# Fitting a minibinder to a CENP-V/GFA domain

A surface that mixes nonpolar side chains with exposed amides is awkward to cover: burying the first is favorable, but burying the second costs hydrogen bonds to water. This site on a CENP-V/GFA domain-containing protein from Sistotremastrum posed that problem, with valines, prolines and aromatic rings lying among polar loops. Every structure and change in binding described here was predicted by computation, and none was observed experimentally.

Target sequence: MSTPAAAEPASQTYKGHCHCGKFAYEFKHPSLDEYKAMTCNCSICSRKAYVHSKFLPVDDITFTSGSREELSKYIWKNGVVHHLFCPVDGCAVGAYVAPQNAMSINLNNVEDIDIAKVDKFMNNGKDS

Starting binder, a helical protein of 92 residues: GESSKKELLEKIIKLFSFLFSMYYGQYPEEIEEIKEEFRKDVEEALSKKPSPKEIAEEIADLYFEKMKPFQSANSEKSREVLIKILLKLMEQ

The two are predicted to dock like this:
């Protein structure tokens, strides 16, 4: 029987950025070679083509260019979710969940990984 | 009314099923157990707590207890946000 937090892979630092480079950020995360990333079939996640990281407390994400507050946001579900994106190139940076004060990083923006090899599962968000 | 309580329950369950899926989505047996336990706890809170504020506080506490494996620390700010969202749902 597995439990959600019984054992995580060793963490390493990952770096991401939007295409234009206005926003760049770093975060610690379990090794993506061993982490099963979430995708979601809801209409906004489909359109943004998210591959979600683990949801991280916002203070664990360090912006090295720009800031989280400067990102454009699309507020969804009565303020519960803020979809954050670069105002210059439209790159989806991540999804912020207000009741958790945590966000995912869109792994498509992460440097030096092969996104096709990241293990993934599909969350059924279509009915939410 | 009882019809109104049932509608509220389903709105609450819909919201929290979404929130649970952000963390529990890759654990299909655990997410179903957690959702069922949470539904029962919410039903009890709706029937036994005397005010919307007390109901919202109880539901928020129940949620963060279920989320312990995923959060390094709960914050009072996150709890206050969730209570505010719940109070708005109850005004429907």

Each round was built on, and compared with, the best design so far, called the reference. Residues belong to the binder unless identified as the target's.

## Helix 1 and the loop after helix 3

Round 1 made L15K/F70A. L15, on helix 1, rested against target V80, and the loop residue F70 against target P4. Predicted affinity decreased. The lysine only grazed target K77 and N78, and the alanine had no lasting contact. Lost nonpolar packing, or a positive charge beside a target lysine, could have been responsible.

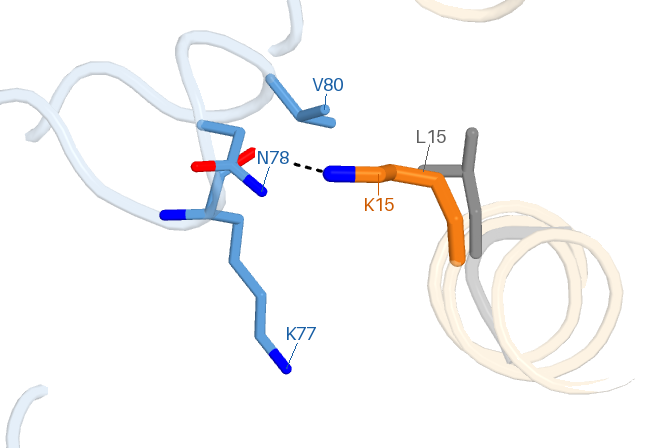
L15K near target K77, N78 and V80, with the old side chain in gray, the new one in orange and target residues in blue. These views use one predicted model apiece and draw its polar contacts as dashes; the description keeps to bonds found in a majority of the models.

Round 2 paired L15I with P69V, replacing a loop proline that brushed target P4 and A5. Predicted binding was essentially unchanged, and the starting design remained the reference. I15 lightly touched target N78 and V80, while V69 made no stable contact. L19 now reached target V80, perhaps making up for the looser fit at position 15.

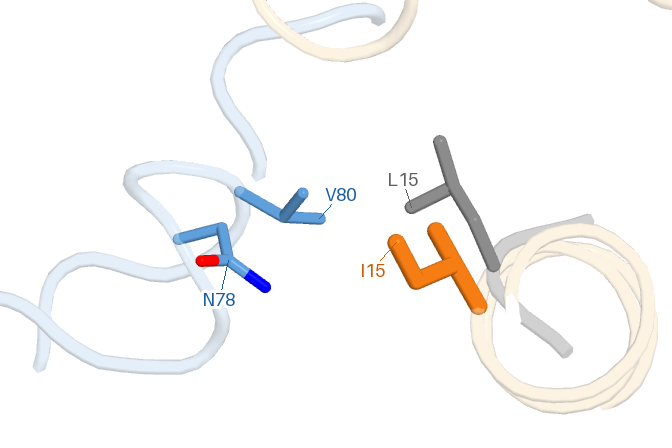
L15I beside target N78 and V80.

## Helix 4 and the target's N-terminal segment

Round 3 tried Y27F/V81W. The loop residue Y27 lay against target P4 and hydrogen-bonded to its backbone; binder V81, on helix 4, touched target A98 and P99. The calculation disfavored the pair. F27 kept the packing without the bond, and W81 spread onto target G79 and V80 while I85 lost target P99. Either the missing hydroxyl or crowding by the indole may have outweighed the wider coverage.

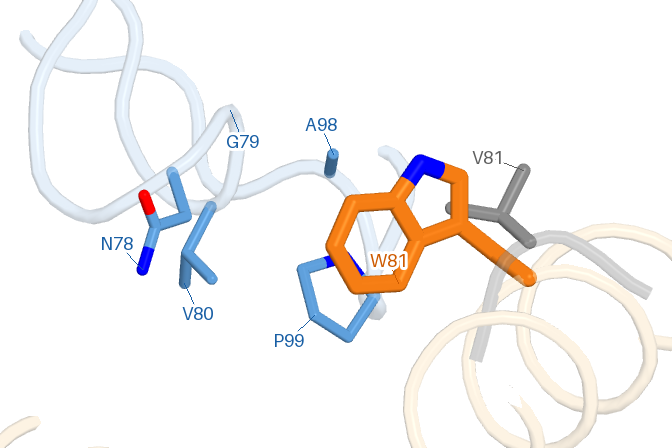
Binder V81W among target N78, G79, V80, A98 and P99.

In round 4, E30L/V81N changed the same valine and a helix 2 glutamate that touched target P4. Predicted affinity was higher, and this became the reference. L30 still met target P4, while N81 stayed against target A98 and hydrogen-bonded to its backbone and to target Y96. A small amide plausibly suited these polar groups better than valine, although the leucine may also have contributed.

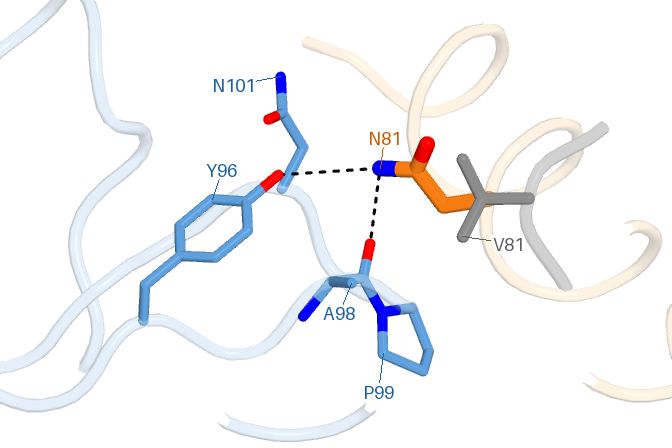
Binder V81N with target Y96, A98, P99 and N101.

## The face of helix 1

Round 5 introduced K14D/Y23R, where K14 had touched target S128 and Y23 had lain against target F55 and Q100. The pair was predicted to be harmless but brought no gain, and was not kept. D14 had no persistent partner, and R23 only skimmed target Q100 and A102. The contacts did not explain why losing the ring cost so little.

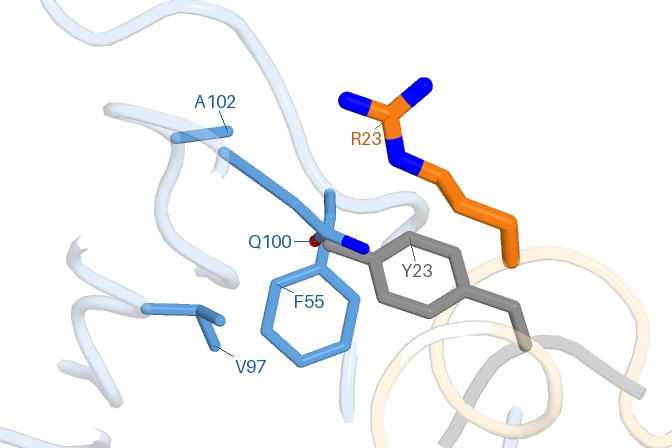
Y23R near target F55, V97, Q100 and A102.

Round 6 combined L15I with F18Y. L15 touched target V80, and F18 sat among target W76, K77, V80, V81 and S128. Predicted binding improved, and both replacements were carried forward. I15 settled against target N78, and Y18 against target C42, K77 and V81. Since L15I had been part of a neutral pair earlier, the tyrosine was the likelier contributor, perhaps suiting a partly polar rim, but it was never tested alone.

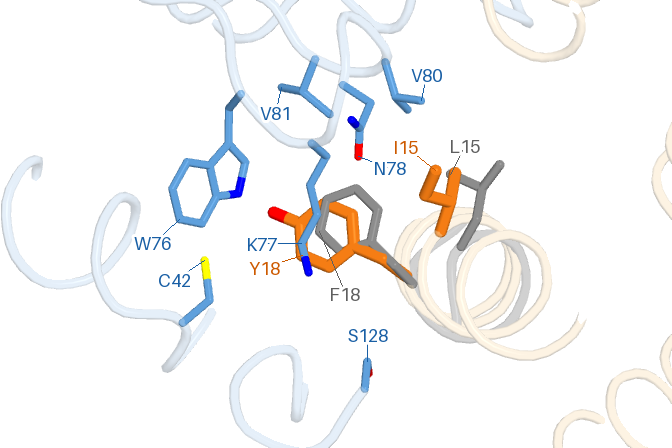
F18Y and L15I with target C42, W76, K77, N78, V80, V81 and S128.

## Around target P99

Round 7, I15L/Y63R, reverted the isoleucine beside target N78 and replaced a helix 3 tyrosine that touched target P99 and hydrogen-bonded to target Q100. Predicted affinity fell sharply. L15 returned to target V80, and R63 lay along target P99, bonding to its backbone instead. Leucine had been acceptable before, so suspicion fell on exchanging a rigid ring for a flexible, charged chain.

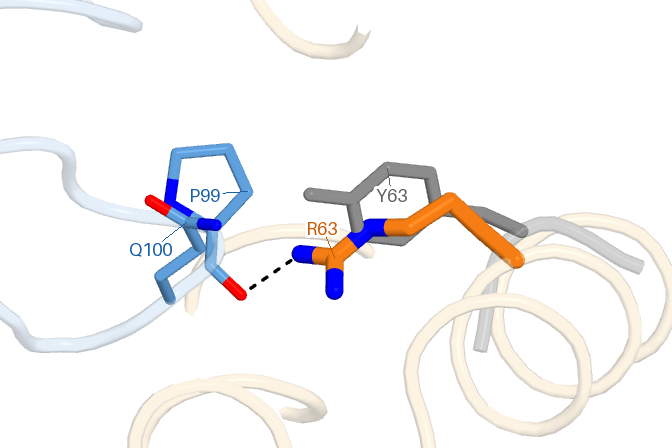
Y63R beside target P99 and Q100.

Round 8 made K77S/N81W on helix 4. Binder K77 had touched target N101, and N81 had bonded to target Y96 and A98. Predicted binding was reduced. S77 lost contact, and W81 covered target G79, V80, A98 and P99 without asparagine's hydrogen bonds; S78 also lost its bonds to the target backbone. As in round 3, bulk at position 81 appeared to be a poor bargain.

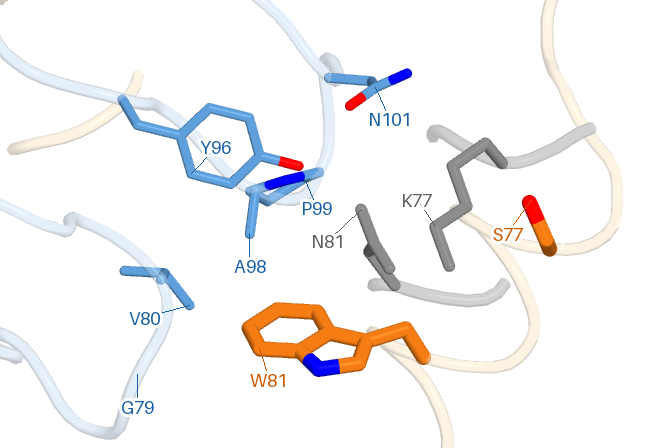
Binder N81W and K77S with target G79, V80, Y96, A98, P99 and N101.

Round 9 tested M22I/N81T, changing that asparagine and a helix 1 methionine lodged against target F55, V81 and V97. The calculation strongly disfavored it. I22 met target M38, F55 and V97, and T81 touched target A98 and P99 with no hydrogen bonds. Threonine was probably unable to reach asparagine's partners, and both new side chains were β-branched, which helices tend to accommodate poorly.

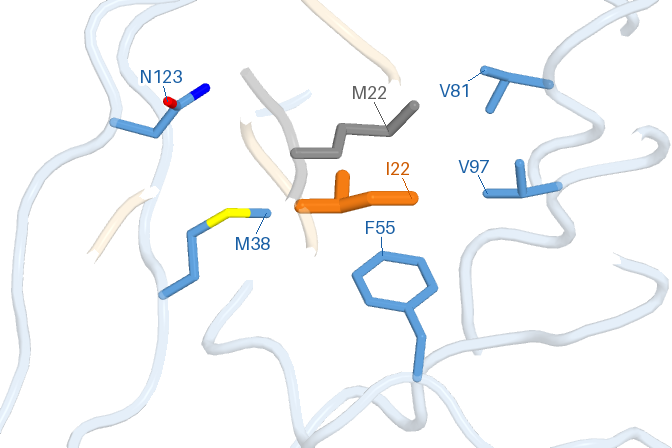
M22I among target M38, F55, V81, V97 and N123.

In round 10 came L19Y/F64N. L19, on helix 1, bridged target V80 and P99, while F64, on helix 3, made glancing contact with target P99 and Q100. Predicted affinity was much lower, and the binder could not be placed reliably, leaving no new contacts to interpret. Tyrosine might have crowded the interface, or losing F64 might have loosened the binder's own core.

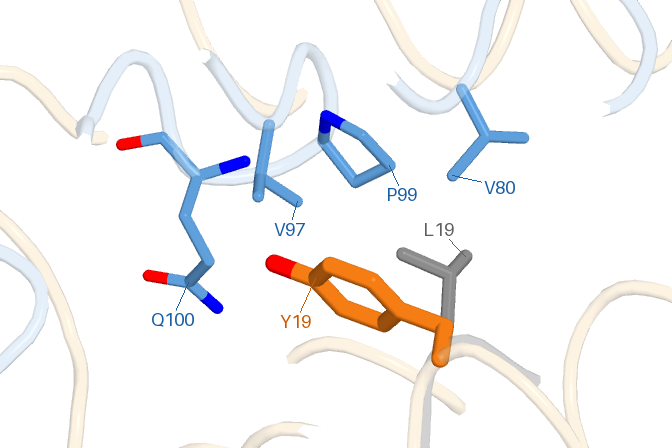
L19Y with target V80, V97, P99 and Q100.

## Between target F55 and Q100

Round 11 made L19F/Y23F, replacing the same bridging leucine and the tyrosine against target F55 and Q100. This was predicted to be harmful. F23 kept the tyrosine's partners, and F19 added target V97 and Q100 to the leucine's, while Y18 lost target V81. A ring at position 19 may have shifted helix 1, so that touching more did not mean fitting better.

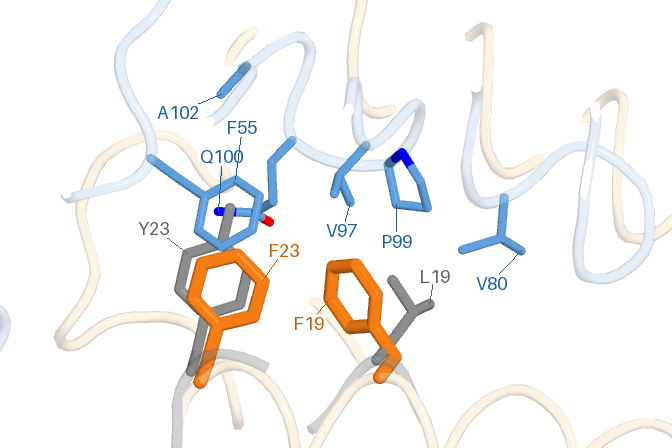
L19F and Y23F with target F55, V80, V97, P99, Q100 and A102.

Round 12 applied Y23N/P69M to that tyrosine and to the proline now resting on target P4. Predicted affinity decreased. N23 hydrogen-bonded to target Q100 but left target F55; M69 reached target T3 and P4, while F70 lost its contact there. Losing the ring had been tolerated in round 5, so the cost may have come from asparagine in particular or from disturbing the loop.

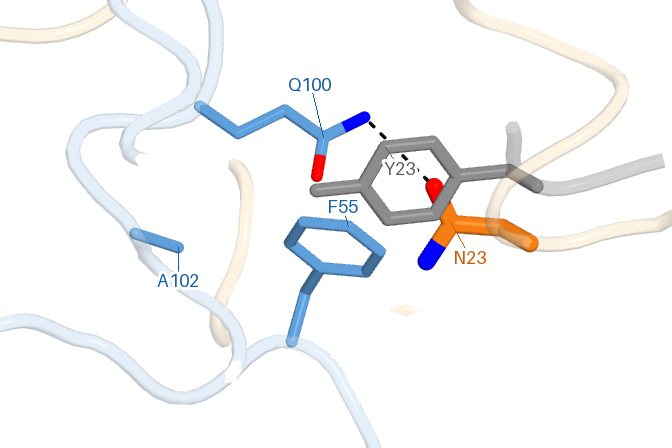
Y23N near target F55, Q100 and A102.

Round 13 brought together K14S/Y23F/S78A. K14 only brushed target K77, Y23 lay against target F55 and Q100, and S78, on helix 4, hydrogen-bonded to the backbone of target Q100 and N101. The calculation favored the combination, which became the reference. S14 remained peripheral, F23 added target V97, and A78 touched target Q100 without the bonds. Serine's bonds may hardly have repaid the water they displaced, and alanine suits a helix, but no single replacement could be credited.

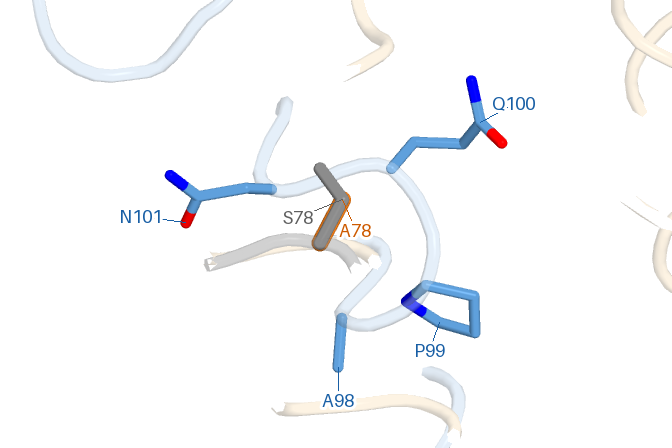
S78A beside target A98, P99, Q100 and N101.

## The end of helix 1 and the length of helix 4

Round 14 tried Q26N/L82F. The loop residue Q26 touched target F121, and L82, on helix 4, touched target P99. Predicted binding was reduced. Both new residues kept those partners, so their contacts offered little explanation, though M22 parted from target V97, possibly reflecting a small shift in seating.

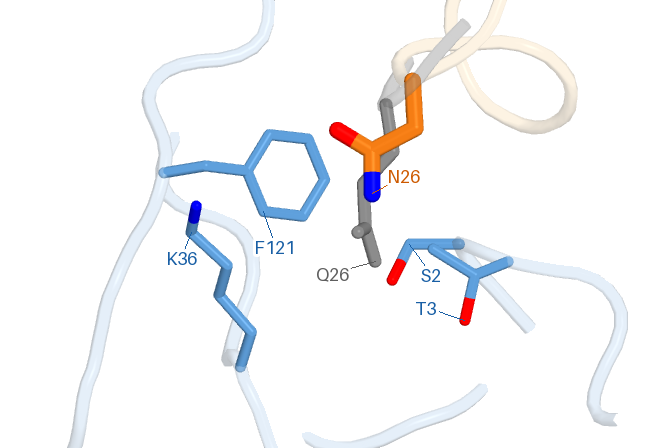
Q26N with target S2, T3, K36 and F121.

Round 15 made M22P/Q71L, where M22 lay against target F55 and V97 and the loop residue Q71 had no regular partner. Predicted affinity was lower. P22 met target M38 and F55, and L71 reached target Q100, but F23 lost target F55 and Q100, and Q26 lost target F121. Proline lacks the backbone NH that a helix uses, and probably distorted this stretch.

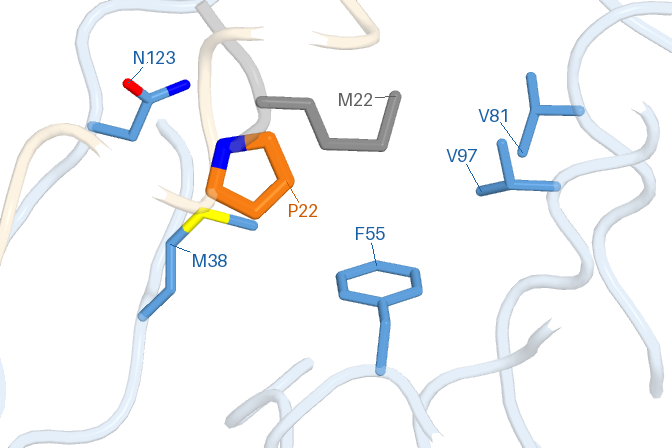
M22P among target M38, F55, V81, V97 and N123.

Round 16 combined E37D with I85H. E37, on helix 2, had no sustained target contact, whereas I85, on helix 4, nestled against target G79, V80 and P99. The pair was predicted to be very harmful. D37 stayed out of contact; H85 kept target V80 and bonded to the backbone of target N78, but gave up target G79 and P99. Binder K77 and A78 also lost contacts, suggesting that a polar ring in this nonpolar niche unseated helix 4.

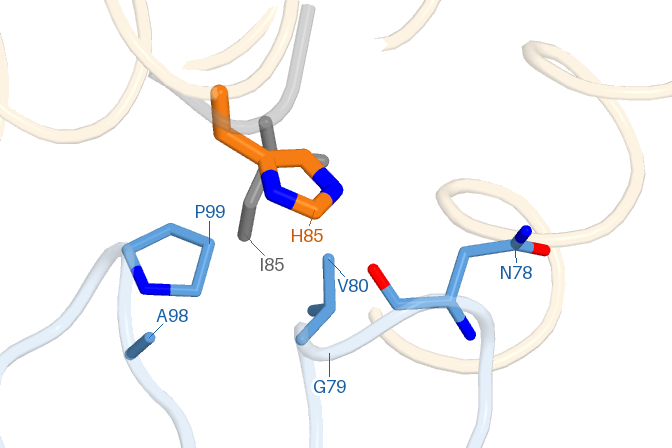
I85H with target N78, G79, V80, A98 and P99.

## The interface as a whole

The best design was the reference from round 13, carrying K14S/L15I/F18Y/Y23F/E30L/S78A/V81N. Its predicted affinity was far higher than the starting design's, and its interface was modelled with confidence.

Final sequence: GESSKKELLEKIISIFSYLFSMFYGQYPELIEEIKEEFRKDVEEALSKKPSPKEIAEEIADLYFEKMKPFQSANSEKARENLIKILLKLMEQ

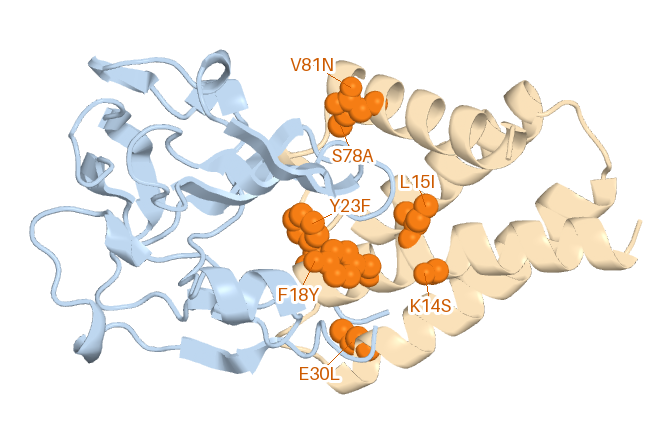
The final complex, with the target in pale blue, the binder in pale orange and side chains that differ from the start as orange spheres.

The predictions favored a compact nonpolar center, with L19 and I85 spanning target V80 and P99, L82 beside target P99, and M22 and F23 covering target F55 and V97. Position 23 was somewhat forgiving, having also tolerated arginine. Polar groups were favored at specific places: asparagine at 81 for target Y96 and the backbone of target A98, and tyrosine at 63 for target Q100. Around the rim, the preferred design had I15 and Y18 by target N78 and K77, a small alanine at 78, Q26 against target F121, and the rings of Y27, P69 and F70 around target P4.

Because replacements were always tested together, the things to avoid are inferences. The calculation disfavored designs with aromatic bulk at 19, 81 or 82, positive charge at 15 or 63, proline or isoleucine at 22, threonine at 81, or histidine at 85. It generally preferred side chains that matched the local size and polarity to those that simply reached more of the target.